Scientist: The target is a response regulatory domain-containing protein from Methanosarcinales: MTRHILIADDEPDIRELMAMFIGACDDDIETHIAENGEIAFEMYRQLAEGGARPDVVIMDLRMPVMDGIEATEKIIGDCPDAKVYVVTAYSDPGLIEEAMNAGAEDVVNKTTGFGEIAEMVRCALES

The starting nanobody, numbered sequentially along its chain: QVQLVESGGGLVQAGGSLRLSCAASRRSDNLVEMAWFRQAPGKEREFVAKINWYGDRTTYGDSVKGRFTISRDNAEYLVYLQMDSLKPEDTAVYYCAAEYVEYYSGRLRLIEYWGQGTQVTVSS

This is the structural model for those sequences.
Amino acid sequence: MTRHILIADDEPDIRELMAMFIGACDDDIETHIAENGEIAFEMYRQLAEGGARPDVVIMDLRMPVMDGIEATEKIIGDCPDAKVYVVTAYSDPGLIEEAMNAGAEDVVNKTTGFGEIAEMVRCALES
Amino acid sequence: QVQLVESGGGLVQAGGSLRLSCAASRRSDNLVEMAWFRQAPGKEREFVAKINWYGDRTTYGDSVKGRFTISRDNAEYLVYLQMDSLKPEDTAVYYCAAEYVEYYSGRLRLIEYWGQGTQVTVSS
């Protein structure tokens, strides 16, 4: 019933906007916020152990403490079925390739739009 | 439209220091982040540093960590890159970038703006 979305981004305004747009997709969506990759990984594990495994993870790349590539690797390493979508700014082909190699489902540029990112999440929840 | 103007580049000997600055033409609450990138001849653009605009959170590329410091002046919409212990490998065109959250045609999205760059040359 309740769907869980984990959002990792080091920019507070971006986290808030993503959570707002994604949460607006359905009353049964619960969003969880992480400010870096280390917190995202630990939160994923805690949610999974608590029976609220995230259905989708939205992962920024350039974050302090632990970047999104490493965080994606760790999440996928613990849970190969995890659905991690990398959403980043200042994208380049090398980083996109690294993210896909780490196990990301897709890489999307933040310039796409917050509504478009939310639609991507909605579609992912239906698959 | 946002224009970003870099300054402070030049020629310096290895071991020296330079301070780059970047001025953003639009002064608005929609600015969320500023960053520095660099590109050496024949190489891809490399991330150098970023700073969130309303907090003091900074992130550095591995090749410059401990030597470069990014900072800002919120009142003047300026960002700085203090470059210490410069090496010949730091020779590049340095670009300022800024991210704004903008509302356009019923869509809220992140927009990236880039400066034209400033040359930094570090001689051995």

Colleague: All structures and outcomes here are computed predictions, untested by experiment.

Scientist: Characterise the binding outcome of the first round, p.Tyr54Arg/p.Leu110Phe.

Colleague: Impaired binding is predicted. Binder Tyr54 in CDR2 only grazes target Asp13, while Leu110 in CDR3 rests against target Lys110 and Thr111. The variant has no reliable pose, and neither substitution can be singled out.

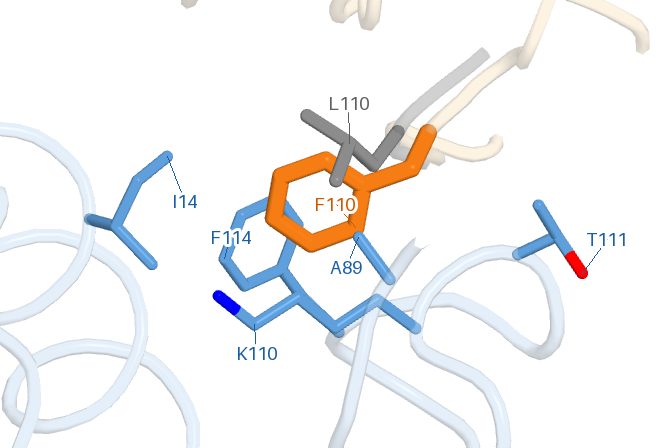
Binder p.Leu110Phe near target Lys110, Thr111 and Phe114, with the old side chain gray, the new orange and the target blue. In every panel, a dashed line is a polar contact in that particular model; the description keeps to bonds found in a majority of the models.

Scientist: Is p.Arg107Leu predicted to be the better binder?

Colleague: No, predicted worse. Arg107 in CDR3 forms a salt bridge with target Glu116. Leucine finds no lasting contact, so the positive charge probably matters.

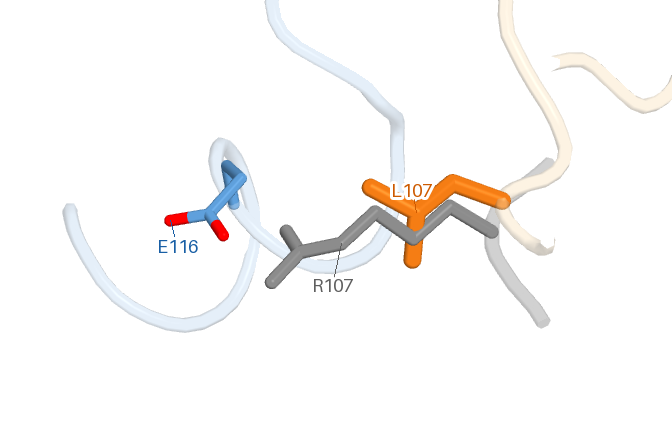
Binder p.Arg107Leu near target Glu116.

Scientist: Your verdict on p.Glu33Met/p.Lys50Thr: help, hindrance or neither?

Colleague: A large predicted hindrance, leaving the pose uncertain. Glu33 in CDR1 sits near like charges, target Asp10 and Glu11. Lys50 in CDR2 makes a salt bridge to that Asp10 and a hydrogen bond to target Arg62's backbone. Losing the lysine may outweigh any relief of repulsion, but the substitutions aren't separated.

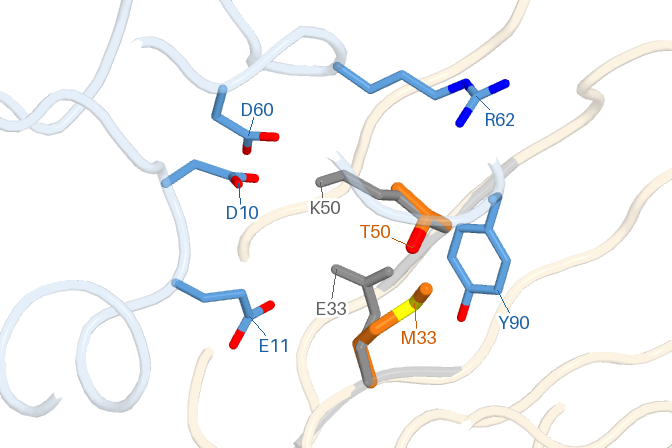
Binder p.Glu33Met/p.Lys50Thr, overlaid on the earlier pose, near target Asp10, Glu11 and Arg62.

Scientist: Characterise the outcome of p.Arg109Met.

Colleague: Weaker binding is expected. Both side chains at this CDR3 position merely brush the target around Thr111 to Phe114, so the contacts don't explain the drop.

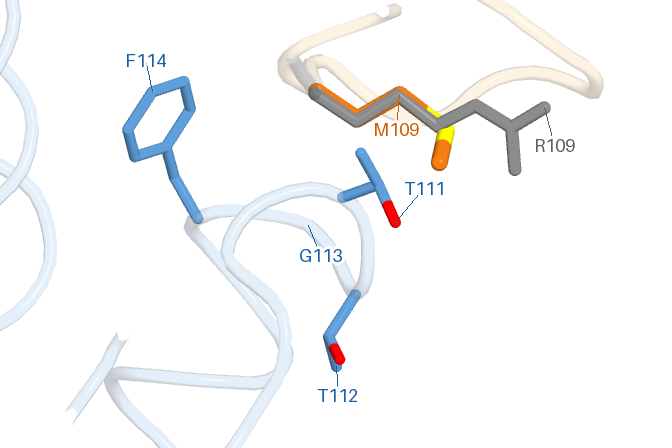
Binder p.Arg109Met beside target Thr111 to Phe114.

Scientist: Does p.Glu99Leu make the better binder?

Colleague: Yes, predicted better, and it becomes the template, the design later rounds build on. Glu99 in CDR3 lies against target Tyr90; leucine meets target Ala89 instead. Binder Val32 and Leu110 also gain contact with target Ile14 and Phe114, respectively. This nonpolar patch probably prefers a hydrocarbon to a charge.

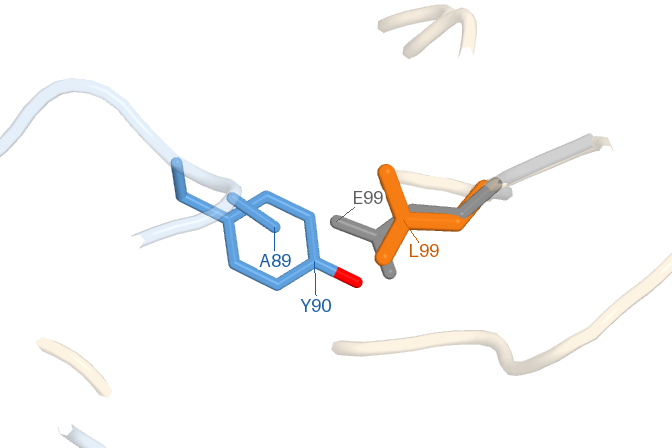
Binder p.Glu99Leu beside target Ala89 and Tyr90.

Scientist: Does p.Leu99Val/p.Leu108Phe help, hinder or do neither?

Colleague: It hinders greatly in the prediction, with no dependable pose. In the template's CDR3, Leu99 touches target Ala89, and Leu108 touches target Leu17 and Phe21. Valine may fall short, or phenylalanine may crowd the helix.

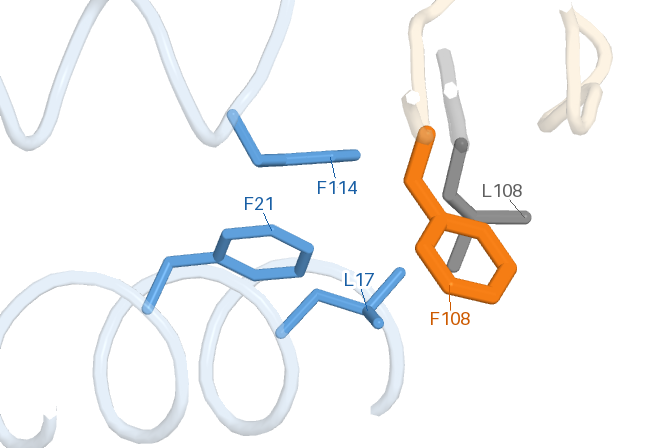
Binder p.Leu108Phe near target Leu17, Phe21 and Phe114.

Scientist: How would you characterise p.Arg109Lys?

Colleague: Essentially unchanged predicted binding, so the template stays. Arginine's hydrogen bond to target Thr111's backbone gives way to lysine contacting target Gly113. Given methionine's earlier showing, positive charge may be what counts.

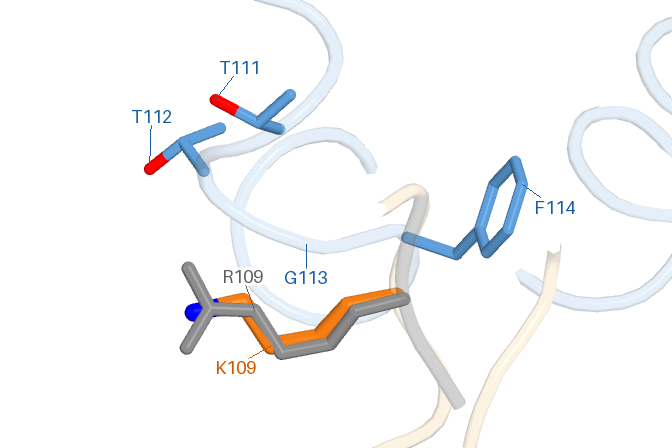
Binder p.Arg109Lys beside target Thr111 to Phe114.

Scientist: Is p.Leu110Val/p.Glu112Ile the better binder?

Colleague: No, predicted far worse, without a trustworthy pose. Binder Leu110 nestles among target Ile14, Lys110, Thr111 and Phe114, and Glu112, also in CDR3, touches that Thr111. Shortening the leucine could leave a gap, though losing the glutamate could matter too.

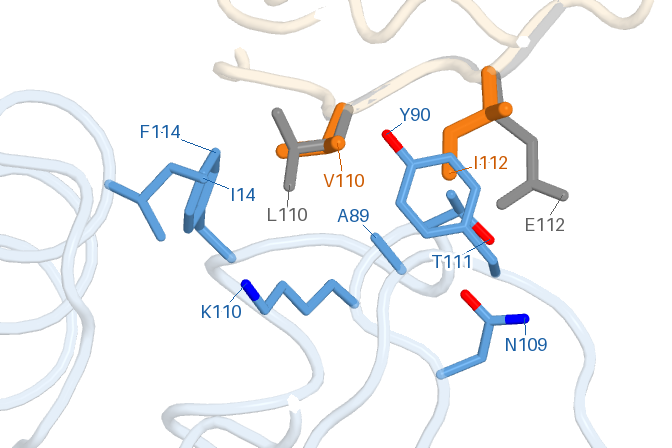
Binder p.Leu110Val/p.Glu112Ile, overlaid on the earlier pose, near target Ile14, Thr111 and Phe114.

Scientist: What's your verdict on p.Arg57Met?

Colleague: A large predicted help, giving a new template. Arg57 in CDR2 has a salt bridge with target Glu11 and a hydrogen bond to target Asp10's backbone. Methionine instead lies against target Asp10, Glu35 and Pro64. Binder Lys50 gains a salt bridge to target Asp60, and binder Asn52 now bonds to Asp10's backbone. An uncharged, flexible chain may let the loop settle closer.

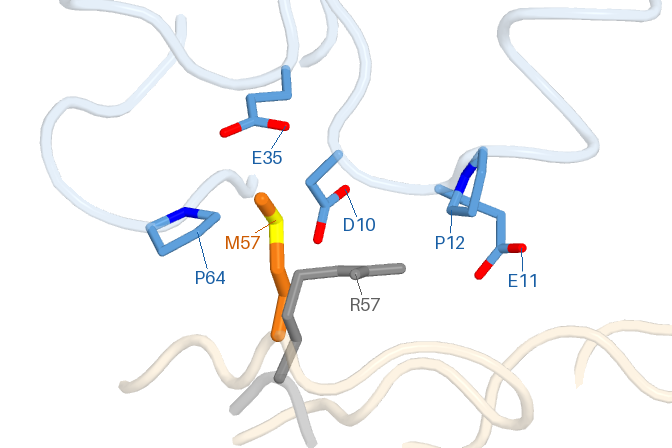
Binder p.Arg57Met near target Asp10, Glu11, Glu35 and Pro64.

Scientist: Characterise the effect of p.Leu99Asn.

Colleague: Impaired binding, as modelled. Leucine now covers target Ala89 and Tyr90. Asparagine hydrogen-bonds to the tyrosine but loses the alanine, and binder Leu110 loses target Ile14 and Phe114. Nonpolar packing seems worth more than that bond.

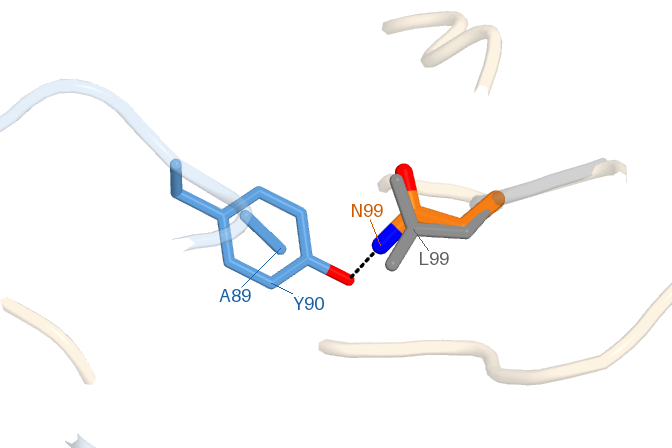
Binder p.Leu99Asn beside target Ala89 and Tyr90.

Scientist: Is p.Asn52Ile/p.Arg109Lys predicted to bind better?

Colleague: Yes, predicted better, and both substitutions enter the template. Ile52 in CDR2 gives up asparagine's backbone hydrogen bond but fits against target Asp10 and Glu11. Lys109 loses the bond to target Thr111 and only skims that loop. Lysine alone was neutral on an earlier template, which suggests isoleucine supplies the gain.

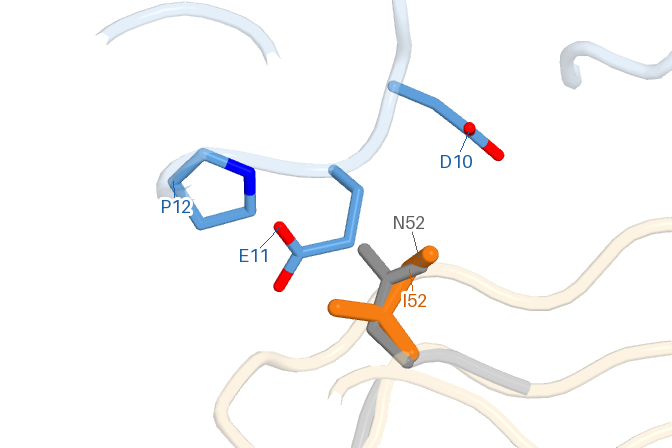
Binder p.Asn52Ile beside target Asp10, Glu11 and Pro12.

Scientist: Help, hindrance or neither for p.Ile52Tyr/p.Leu108Pro?

Colleague: A severe predicted hindrance. Tyr52 keeps target Glu11 but loses Asp10. Pro108 still touches target Leu17 and Phe21, but loses Phe114 and leucine's backbone hydrogen bond to it; proline has no amide hydrogen to donate. Binder Lys50's bridge to target Asp60 also goes. Either substitution could be responsible.

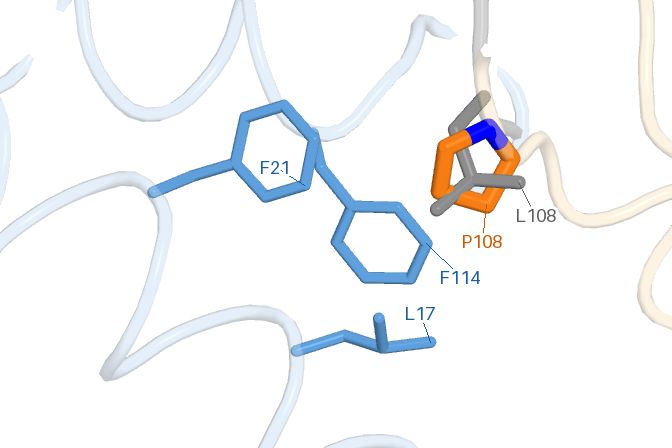
Binder p.Leu108Pro near target Leu17, Phe21 and Phe114.

Scientist: Characterise the outcome of p.Val32Phe/p.Glu112Asn.

Colleague: Poorer binding is predicted. Phe32 in CDR1 reaches beyond valine's partner, target Glu11, to Asp13, Ile14 and Leu17. Asn112 shifts glutamate's hydrogen bond from target Tyr90's backbone to Ala89's and loses Thr111. Meanwhile, binder Ala35 and Leu99 lose target Tyr90, and binder Val101 loses target Leu17. The pair may gain local contacts by displacing useful ones.

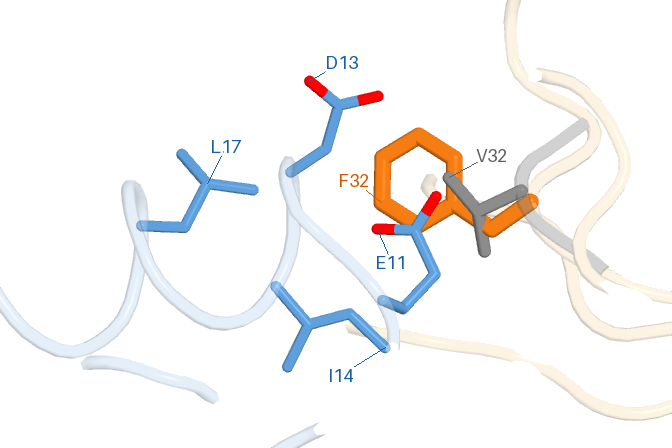
Binder p.Val32Phe near target Glu11, Asp13, Ile14 and Leu17.

Scientist: Does p.Thr59Leu give the better binder?

Colleague: No, predicted comparable, and it isn't kept. Thr59 in CDR2 hardly reaches the target, whereas leucine presses against target Arg62, Met63 and Pro64. Binder Lys50 loses its bridge to target Asp60, perhaps cancelling the benefit.

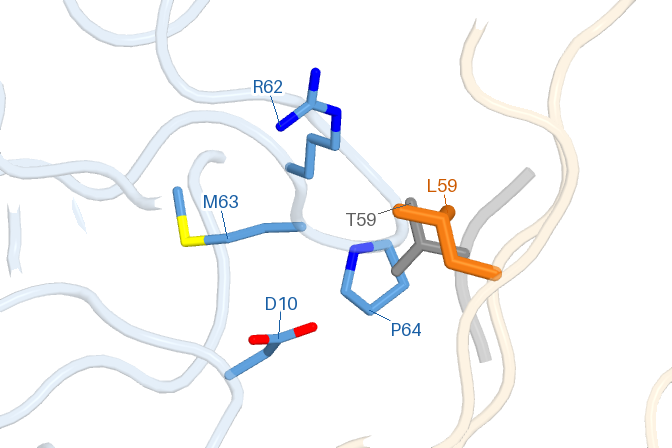
Binder p.Thr59Leu beside target Arg62, Met63 and Pro64.

Scientist: And your verdict on p.Leu108Val?

Colleague: Neither help nor hindrance in the prediction, so leucine stays. Valine preserves the contacts with target Leu17, Phe21 and Phe114, including the backbone hydrogen bond, so a smaller aliphatic chain apparently suffices.

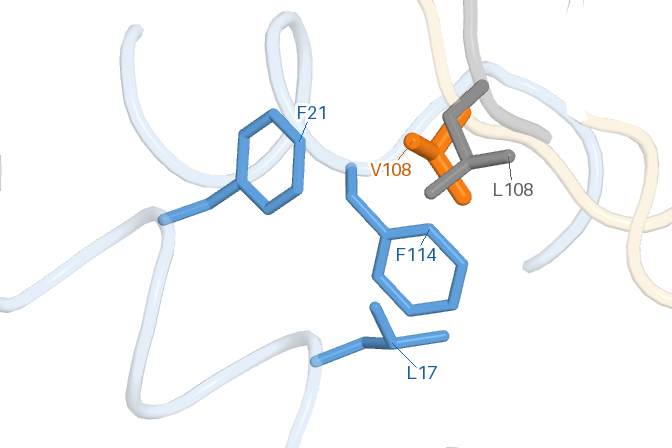
Binder p.Leu108Val near target Leu17, Phe21 and Phe114.

Scientist: Which design is best overall?

Colleague: The one carrying p.Asn52Ile/p.Arg57Met/p.Glu99Leu/p.Arg109Lys, with a confidently modelled interface and far better predicted binding than the start: QVQLVESGGGLVQAGGSLRLSCAASRRSDNLVEMAWFRQAPGKEREFVAKIIWYGDMTTYGDSVKGRFTISRDNAEYLVYLQMDSLKPEDTAVYYCAALYVEYYSGRLKLIEYWGQGTQVTVSS

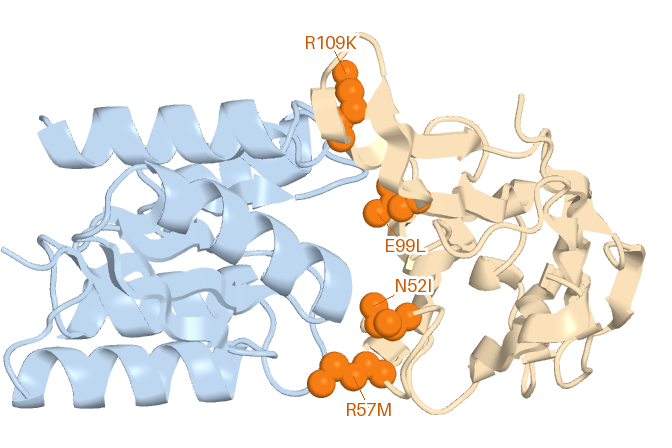
The final complex, with the target pale blue, the binder pale orange and substituted side chains as orange spheres.

Scientist: What does this target want from a binder?

Colleague: The predictions favor aliphatic side chains in CDR3: Leu99 against target Ala89 and Tyr90, leucine or valine at 108 against target Leu17, Phe21 and Phe114, and Leu110 by target Ile14 and Phe114. Binder Ala35, Phe37, Ala97, Glu112 and Trp114 also surround target Tyr90.

They favor selective positive charge: Arg107 for target Glu116, arginine or lysine at 109, and probably Lys50 for target Asp10 and Asp60. Yet beside that acidic patch, binder Met57 and probably Ile52 do better than the polar originals.

They argue against glutamate or asparagine at binder position 99 and against removing the charge at 107 or 109. Proline at 108, aromatics at 32, 52, 108 or 110, and replacing Lys50 or Glu112 also look risky, though that evidence comes only from paired substitutions.